# Fitting a helical minibinder to a putative C factor protein

Much of this site is made of loops, and its hydrophobic side chains lie among lysines, histidines and exposed backbone. The chemical problem is to cover the greasy patches while leaving the polar groups with suitable partners. The target is a putative C factor cell-cell signaling protein from Gammaproteobacteria, possibly a single domain of it, and the binder has 64 residues.

Target sequence: MNFEQGMWVIGAGKMGSALAKKGRQAKMGVKLISQPDYDMTQKEEVERFFDSVNQLPSVIVNTIGMLHDAEHTPEKSLAAFKADWFYESLRVNALPVIWMAQCLSKKLSKHNEFIFIILSARVSSLSDNHLGGWYSYRASKCALNMFIKNISIEWSWRFPKTAICGYHPGTVETPLSEPFKKKVNPEKLFSPEKAAGDLLIQIQKTTPAMSGDLFDWQGERIEF

Starting binder: MSEAEERREFEELFRADPIGRRALEYAYEAAENPGLSEEEAELRLMFFASAYDRLLREFRARRS

Predicted complex (target, then binder):
């Protein structure tokens, strides 16, 4: 895959901003889509954005995600589960891929070479889940993975030169992480710049045959 | 304000914020547990990084 038509990055958090910067350093045409211009967690905003553009890029990367907010932290136990928080987790983490895919399906043809990457998480894996907890987040990312899979199946016959994949970027370090860095495998802890570089490499290696799966920074498939 | 001064001001607010305090407490509980699994350490670091990133974005938005 070449990036002749550029890259769009959805969300300007740590990962989205680093990816946009890294893409520009690689001389790609990069469009960063985020608040306040567009709130891509809202269906009408997604539709407004896609109505405003004429030609699709070579790749779109959705980096939108939410683990917590001002009033909710990841659940340590079943007793902490709250339905309203679960609904909000689904709305932010899972639904945007549906809204975007609906818009993309109206613009794609069987001739388009196009890659759609969605930041997901290893904690969404059923087979890899040994610790439990984090009910809302884990479940919202599972729902996301199912949507990615279903879209990949439909697109495999409508748009055979496309791929839609989930991606787990590893753990991206922060300035205050020193107290517990010793407990984490350093080969899984990355600067934003490194994580963005690894994602660009994965994008370049992505093919239609990989569509529907979840991958990590080493290009390894993560079982659902 | 310099980048270093911004970071110090933000980090004081982070430590005072309820979510920031919870994330730090979660991290310190892990640091005091020699038997902590790699999976649990990764989850606690993930939460901490998410809290840091969200609060930093909010801090910067209030300054604009």
């Amino acid at each position: 895959m070449n990036f002749e038509q550029g890259m769009w990055v959805i969300g300007a958090g740590k990962m989205g901003s680093a990816l946009a910067k890294k893409g520009r350093q690689a001389k790609m045409g990069v469009k960063l889509i985020s608040q306040p211009d567009y709130d891509m967690t809202q269906k009408e905003e997604v539709e407004r954005f896609f109505d405003s553009v004429n030609q699709l890029p070579s790749v779109i990367v959705n980096t939108i995600g939410m683990l917590h907010d001002a009033e909710h932290t990841p659940e340590k136990s079943l007793a902490a589960f709250k339905a309203d928080w679960f609904y909000e987790s689904l709305r932010v983490n899972a639904l945007p891929v549906i809204w975007m895919a609906q818009c993309l399906s109206k613009k794609l043809s069987k001739h388009n070479e196009f890659i759609f990457i969605i930041l997901s998480a290893r904690v969404s894996s059923l087979s890899d889940n040994h610790l439990g907890g984090w009910y809302s987040y884990r479940a919202s990312k599972c729902a996301l993975n199912m949507f990615i899979k279903n879209i990949s199946i439909e697109w495999s016959w409508r748009f055979p030169k496309t791929a839609i994949c989930g991606y787990h970027p590893g753990t991206v370090e922060t300035p205050l992480s020193e107290p517990f860095k010793k407990k984490v495998n350093p080969e899984k802890l990355f600067s934003p710049e490194k994580a963005a570089g690894d994602l660009l490499i994965q994008i370049q290696k992505t093919t239609p045959a990989m569509s529907g799966d979840l991958f990590d920074w080493q290009g390894e498939r993560i079982e659902f | 304000m310099s980048e270093a001064e911004e970071r110090r001001e933000f980090e004081e607010l982070f430590r005072a914020d309820p979510i920031g305090r919870r994330a730090l407490e979660y991290a310190y509980e892990a640091a005091e547990n020699p038997g902590l699994s790699e999976e649990e350490a990764e989850l606690r670091l993930m939460f901490f990084a998410s809290a840091y990133d969200r609060l930093l974005r909010e801090f910067r938005a209030r300054r604009s």

Nothing here is measured: every structure and every effect on binding is a computed prediction. Each mutant is built on the working design, the best so far, and compared with it.

## Mutant 1

The starting binder receives Arg15→Ala + Tyr26→Lys + Ala31→Asn + Ala41→Met. It has no reliable placement on the target, so the old residues have no assignable contacts. Predicted binding is essentially unchanged. The mutant is no easier to place, and the starting sequence remains the working design.

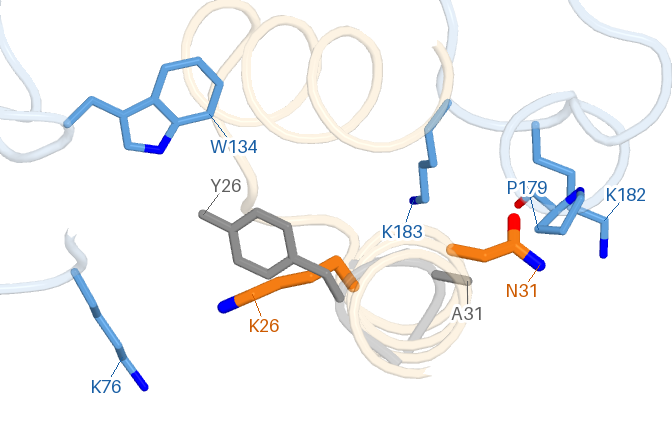
Ala31→Asn and Tyr26→Lys with target Lys76, Pro179 and Lys183, with old side chains gray, new ones orange and target residues blue, as in all close-ups. Each close-up shows one of several predicted models, with close polar atoms joined by dashes; only those that persist from model to model count as bonds in the text.

## Mutant 2

Arg7→Leu + Arg22→Val replaces arginines in the binder's first and second helices, neither with a known partner. The pair is predicted to stabilize the complex and is carried forward. The binder now settles into a defined position, although Leu7 makes no lasting contact and Val22 only grazes target Thr73. These contacts hardly explain the gain; shedding positive charge may help beside a site with several lysines.

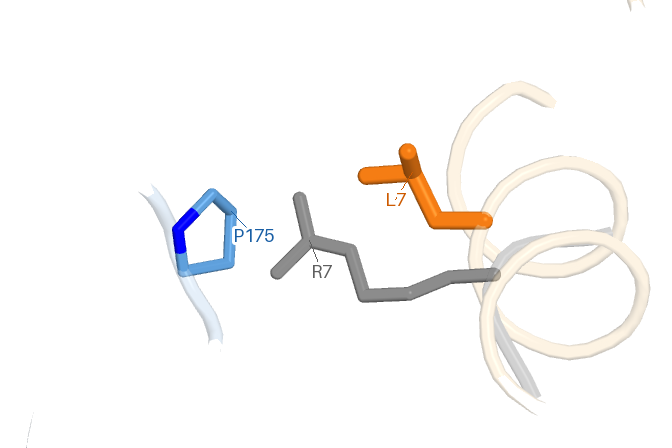
Arg7→Leu with target Pro175.

## Mutant 3

The mutations are Ala27→Val + Glu42→Asp + Phe48→Pro + Ala49→Val. Ala27 rests against target Phe180, Glu42 touches Val184 and pairs with Lys188, Phe48 covers Leu176, Ser177 and Phe180, and Ala49 brushes Val172 and Thr174. Predicted binding is reduced, and the set is dropped. The binder loses its defined position. Proline is a plausible cause, since it removes an aromatic ring and disrupts the third helix, but it is not tested alone.

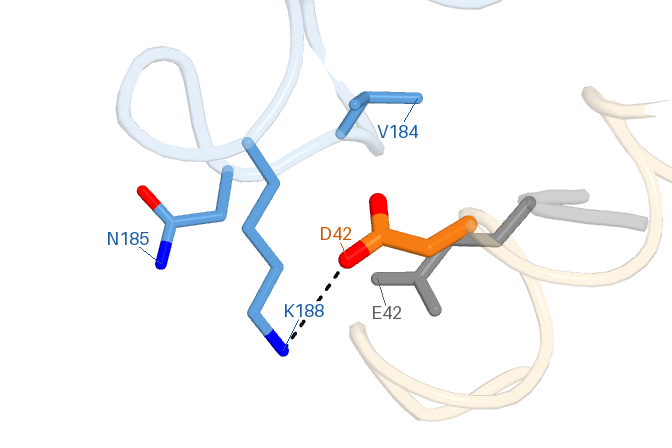
Glu42→Asp with target Val184, Asn185 and Lys188.

## Mutant 4

Ala49→Ser + Ala51→Val changes two alanines in the third helix. Ala49 lightly touches target Val172 and Thr174, while the backbone of Ala51 hydrogen-bonds to His68. Predicted binding stays about the same, and neither mutation is kept. Ser49 bonds to the Val172 backbone, Val51 leans on His68, and binder Arg54 also bonds to that histidine. The new bonds may only repay the cost of taking polar groups out of water.

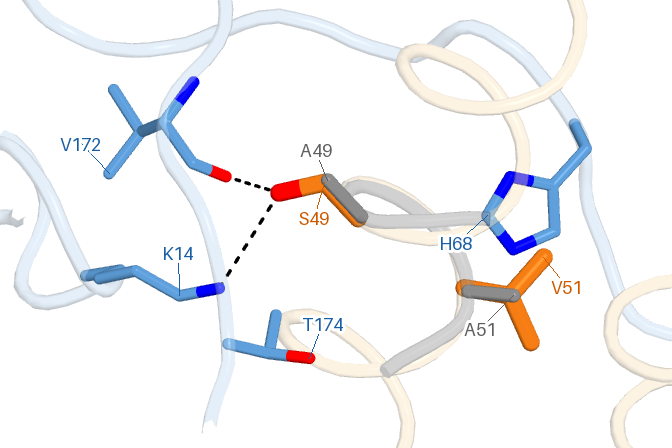
Ala49→Ser and Ala51→Val with target His68, Val172 and Thr174.

## Mutant 5

Next is Ala31→Gly + Leu36→Val + Ala51→Val. Ala31 grazes target Pro179, the loop residue Leu36 has no regular partner, and Ala51 has its backbone bond to His68. The result is a predicted gain, and all three enter the working design. Gly31 makes no lasting contact, but the Val36 backbone bonds to Lys183. Val51 sits against His68, and binder Arg54 bonds to His68 and touches Ala70. Since Val51 brought no gain alongside Ser49, a better arrangement around the binder's loop may contribute.

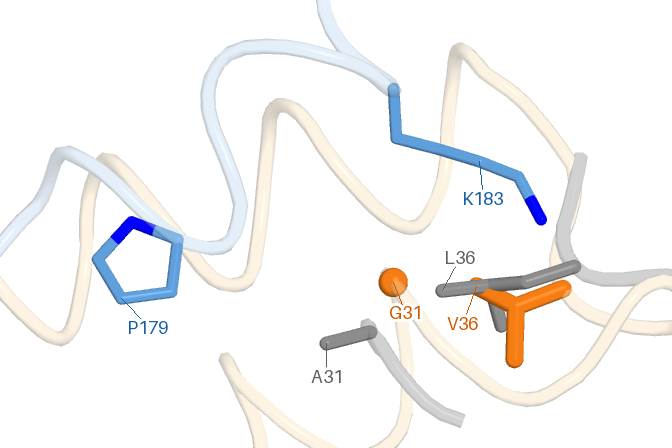
Ala31→Gly and Leu36→Val with target Pro179 and Lys183.

## Mutant 6

Ala41→Leu + Glu42→Tyr enlarges two neighbors early in the third helix. Ala41 lies against target Lys183, and Glu42 touches Val184 and forms a salt bridge with Lys188. Predicted binding falls sharply, so both are discarded. Leu41 reaches Lys183 and Val184, while Tyr42 spreads over Val184, Asn185 and Lys188 and bonds to the Asn185 backbone. However, the salt bridge and the Val36 bond to Lys183 disappear, suggesting that added bulk cannot replace these polar links.

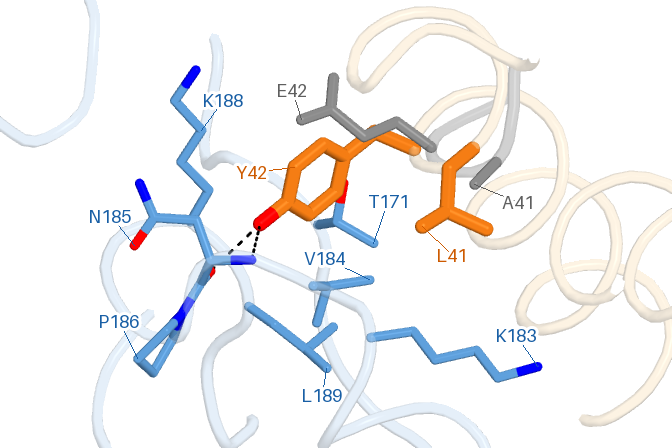
Glu42→Tyr and Ala41→Leu with target Lys183, Val184, Asn185 and Lys188.

## Mutant 7

This mutant carries Ile19→Pro + Tyr28→Glu + Asn33→Asp. Ile19 contacts target Ala70 and Thr73, Tyr28 lies on Pro179, and the Asn33 backbone bonds to Lys183. The combination is predicted to destabilize the complex severely and is set aside. No dependable placement remains. Proline may distort the second helix, and glutamate is a poor cover for a proline ring, but their effects cannot be separated.

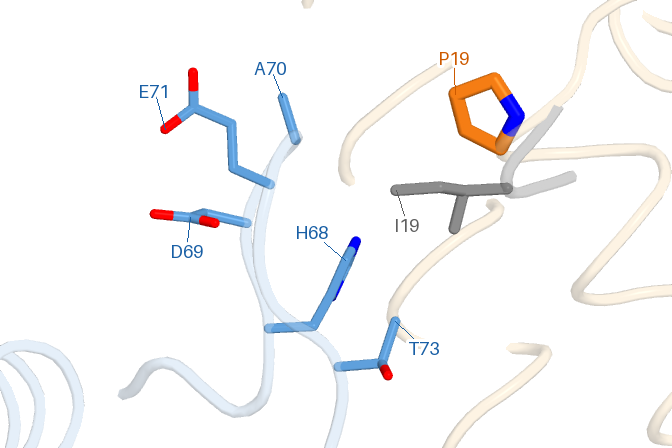
Ile19→Pro, overlaid on the earlier design's pose, with target His68, Ala70 and Thr73.

## Mutant 8

Leu43→Trp + Leu45→Val + Asp53→Lys + Arg54→Leu alters the third helix. Leu43 meets target Leu131 and Trp134, and Leu45 meets Thr171, Phe180 and Leu189. Asp53 pairs with Lys14, while Arg54 bonds to His68 and touches Ala70. A large predicted loss follows, and the working design stands. The binder's position becomes uncertain. Both leucine contacts are reshaped and a lysine now replaces the partner of Lys14, any of which could be costly.

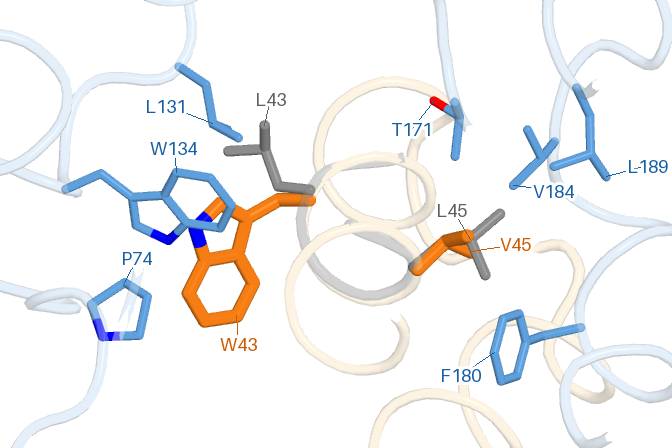
Leu45→Val and Leu43→Trp, overlaid on the earlier design's pose, with target Leu131, Trp134, Phe180 and Leu189.

## Mutant 9

Arg44→Glu reverses the charge of a third-helix residue with no persistent target contact. Predicted binding is improved, and the mutation is kept. Glu44 forms a salt bridge with target Lys76 and lies against Phe180, which binder Ala30 now also touches. The likely benefit combines contact with the ring and removal of a positive charge near Lys76.

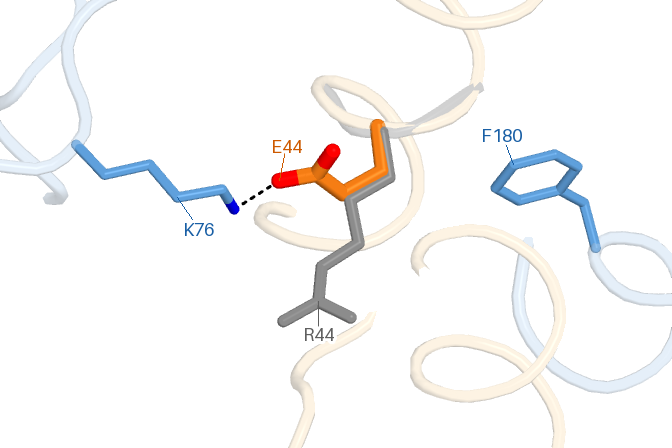
Arg44→Glu with target Lys76 and Phe180.

## Mutant 10

Asp53→Glu lengthens the acid that touches and pairs with target Lys14. Predicted binding is about the same, so Asp53 stays. Glu53 touches Gly13 and Lys14, exchanging the salt bridge for a hydrogen bond to the Lys14 backbone. The two arrangements appear similar in value.

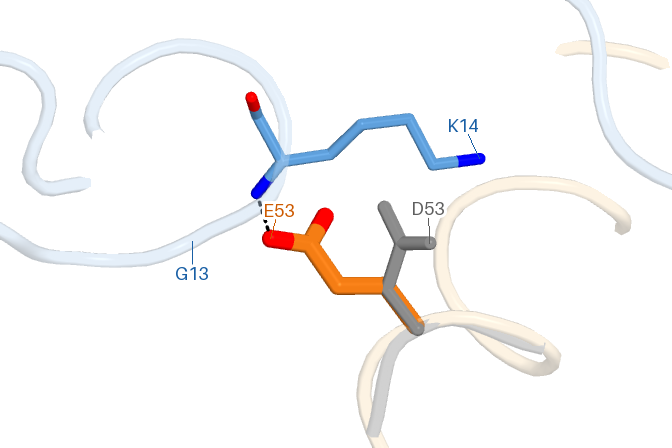
Asp53→Glu with target Gly13 and Lys14.

## Mutant 11

The set is Leu24→Phe + Leu45→Ile + Phe47→Tyr + Asp53→Arg. Leu24 has no steady partner, and Leu45 fits among target Thr171, Phe180, Val184 and Leu189. Phe47 meets His68, Thr73 and Pro74, and Asp53 pairs with Lys14. Predicted binding is greatly reduced, and nothing is retained. The binder cannot be placed reliably. As in mutant 8, a β-branched residue at 45 accompanies a positive charge at 53, making both suspect without isolating either.

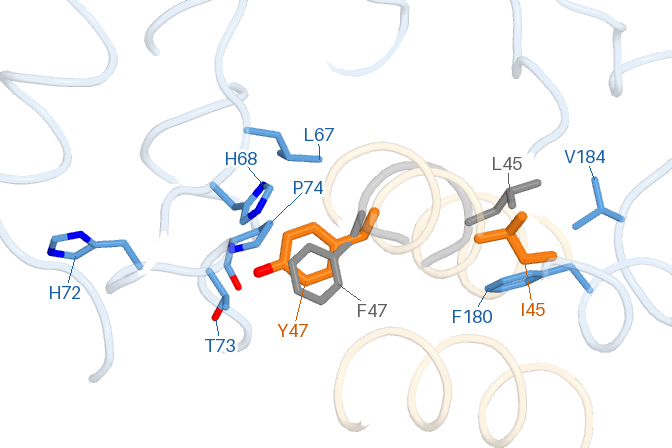
Phe47→Tyr and Leu45→Ile, overlaid on the earlier design's pose, with target His68, Pro74, Phe180 and Val184.

## Mutant 12

Leu13→Phe + Ile19→Val + Asp53→Glu + Leu56→Glu spans all three helices. Leu13 and Leu56 lack regular contacts, Ile19 now only skims target His68 and Ala70, and Asp53 pairs with Lys14. The set is predicted to stabilize the complex and becomes the working design.

Phe13 has no steady partner, but Val19 nestles against His68, Ala70, Glu71 and Thr73. Glu53 bonds to the Lys14 backbone while Glu56 takes over the salt bridge. Binder Phe14 and Glu38 give up packing against Leu176 and Asn185, respectively. Glu53 alone was neutral, so the gain may come from the second acid, the closer fit of Val19, or both.

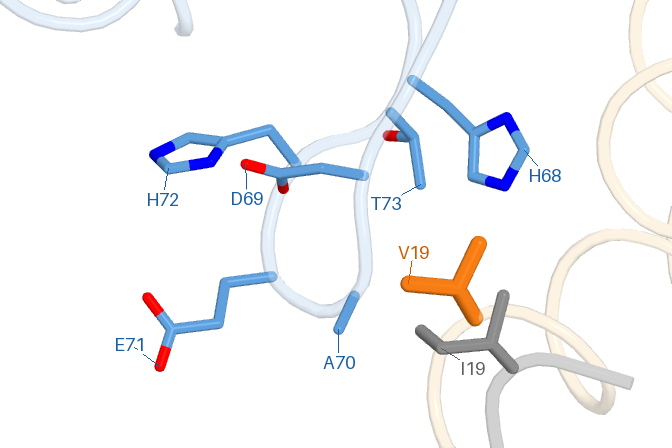
Ile19→Val with target His68, Ala70, Glu71 and Thr73.

## Mutant 13

Glu53→Val replaces the residue that touches target Gly13 and Lys14 and bonds to the Lys14 backbone. The predicted loss is large, and Glu53 stays. Valine still touches Lys14 but offers neither a side-chain hydrogen bond nor a salt bridge. Aspartate and glutamate each supply one of these, suggesting that this position needs a polar link even with Glu56 nearby.

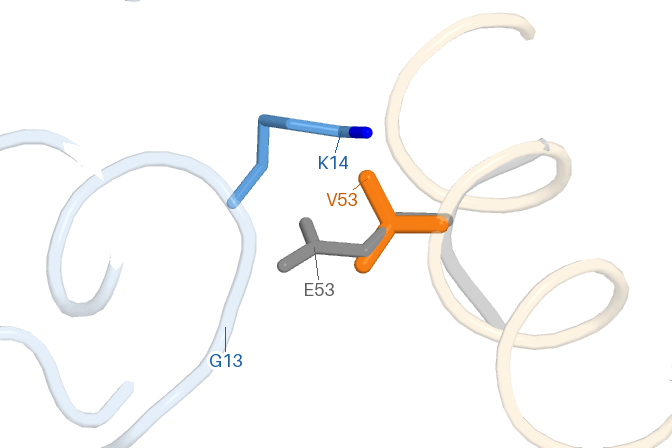
Glu53→Val with target Gly13 and Lys14.

## Mutant 14

Phe47→Val shrinks a side chain surrounded by target Leu67, His68, Thr73, Pro74 and Trp134. It is predicted to destabilize the complex and is not adopted. Val47 reaches only Pro74 and Trp134. Despite new contacts elsewhere with Leu176 and Pro179, binder Val19 loses Thr73, Met46 loses Tyr137, and Ala30 loses a backbone bond to Lys183. The ring probably both fills this hollow and seats its neighbors.

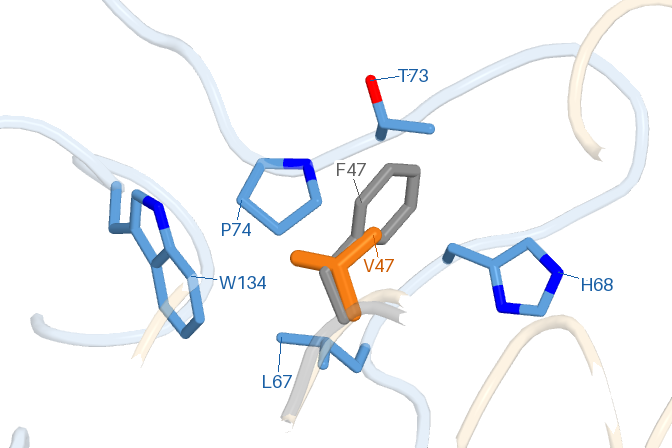
Phe47→Val with target Leu67, His68, Thr73, Pro74 and Trp134.

## Mutant 15

Here the mutations are Glu44→Phe + Phe48→Met + Glu56→Gln. Glu44 pairs with target Lys76 and touches Phe180, Phe48 covers Leu176 and Phe180, and Glu56 pairs with Lys14. Predicted binding is effectively unchanged, and the working design stands. Phe44 keeps the Phe180 contact, Met48 covers the same patch as before, and Gln56 hydrogen-bonds to Lys14. Binder Glu39 gains a bond to the His130 backbone, while links to Lys183, Asn185 and Lys188 are lost. Preserved packing and new bonds may offset the missing salt bridges.

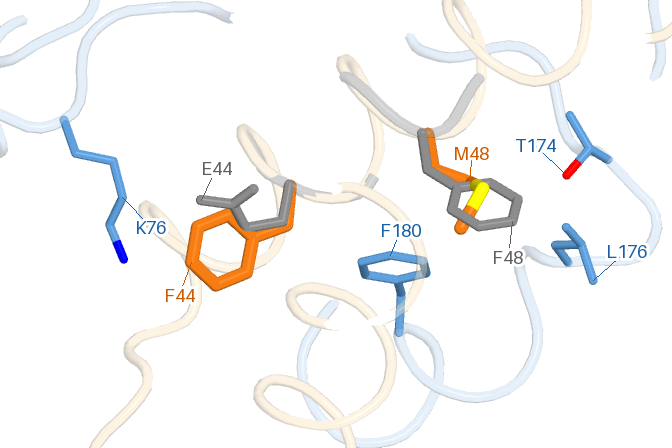
Phe48→Met and Glu44→Phe with target Lys76, Leu176 and Phe180.

## Mutant 16

Val36→Asp + Phe47→Ile changes the loop residue whose backbone bonds to target Lys183 and the ring lying among Leu67, His68, Thr73, Pro74 and Trp134. Predicted binding drops steeply, and both are dropped. No trustworthy placement survives. Isoleucine may underfill the hollow as valine does, and Asp36 may disturb the loop as well.

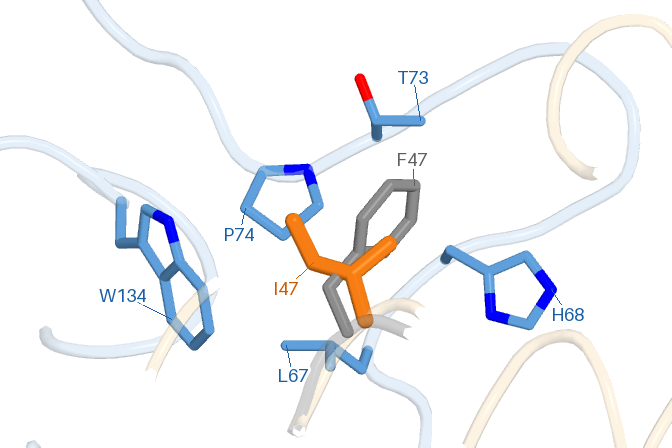
Phe47→Ile with target Leu67, His68, Pro74 and Trp134.

## Mutant 17

Glu44→Trp replaces the acid that pairs with target Lys76 and touches Phe180. There is no clear predicted gain or loss, so Glu44 remains. Trp44 lies against Phe180 without the salt bridge, while binder Phe14 picks up Leu176 and Phe48 picks up Ser177. Glutamate, phenylalanine and tryptophan all reach Phe180 and lack arginine's positive charge, which may matter more than the ion pair itself.

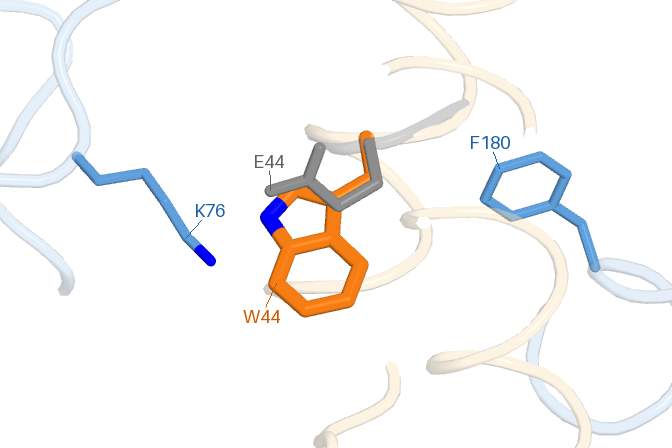
Glu44→Trp with target Lys76 and Phe180.

## Mutant 18

Phe47→Val + Val51→Tyr + Tyr52→Ile rearranges the aromatic residues of the third helix. Phe47 occupies the hollow between target Leu67, His68, Thr73, Pro74 and Trp134, Val51 touches His68, and Tyr52 covers Thr174, Pro175 and Leu176. A large predicted loss rules the set out. The binder's position is again unresolved. Val47 alone costs less, so crowding at His68 or loss of the Tyr52 ring probably adds to the damage.

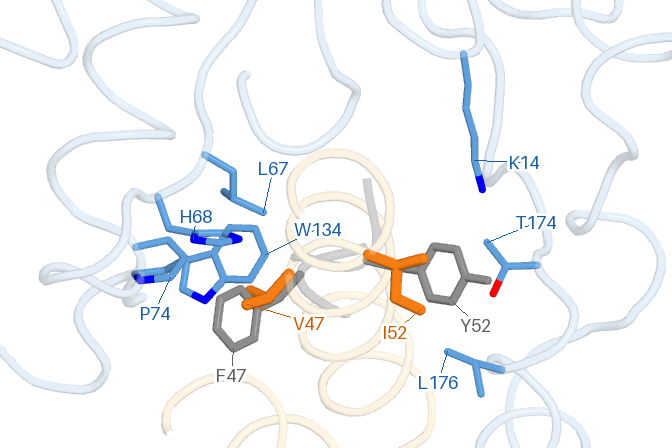
Phe47→Val and Tyr52→Ile with target His68, Pro74, Trp134 and Leu176.

## What the predictions favor at this site

The best design is mutant 12, which also carries the mutations of mutants 2, 5 and 9. Its predicted binding is far better than that of the start, and its interface is modelled with confidence.

Final binder: MSEAEELREFEEFFRADPVGRVALEYAYEAGENPGVSEEEAELELMFFASVYERLEREFRARRS

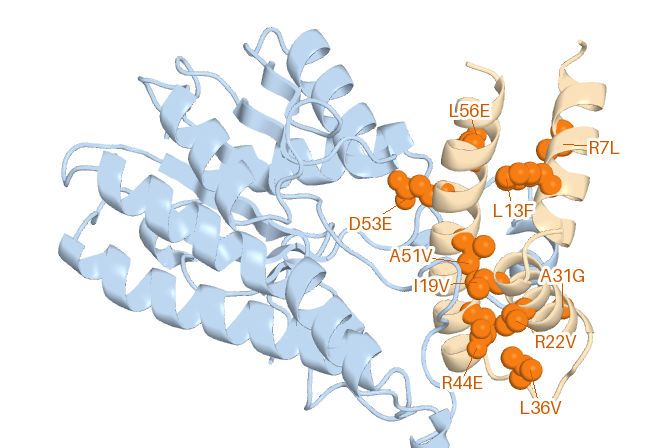
The final complex, with the target pale blue, the binder pale orange and side chains that differ from the start as orange spheres.

The predictions favor a third helix that carries most of the interface through hydrophobic side chains. Phenylalanine at binder position 47, filling the hollow by target His68, Pro74 and Trp134, has the most direct support. Leu43 and Met46 adjoin it on Trp134, while Leu45, Phe48 and Tyr52 cover the patch around Leu176, Phe180 and Leu189. Methionine appears acceptable at 48. Valines at 19 and 51 fit against the target's His68 loop, helped by Arg54.

Around this core, the target's lysines favor acidic or polar partners. Binder position 53 prefers glutamate or aspartate beside Lys14, supported by Glu56 or apparently glutamine, and Glu42 pairs with Lys188. Position 44 accepts an acid or an aromatic ring against Phe180. The backbone of Ala30, Asn33 and Val36 holds Lys183.

The clearest things to avoid are valine at 47 or 53 and arginine at 44. Helical prolines, positive charge at 53, β-branching at 45 and extra bulk at 41 and 42 also accompany predicted losses, though only in combination with other mutations.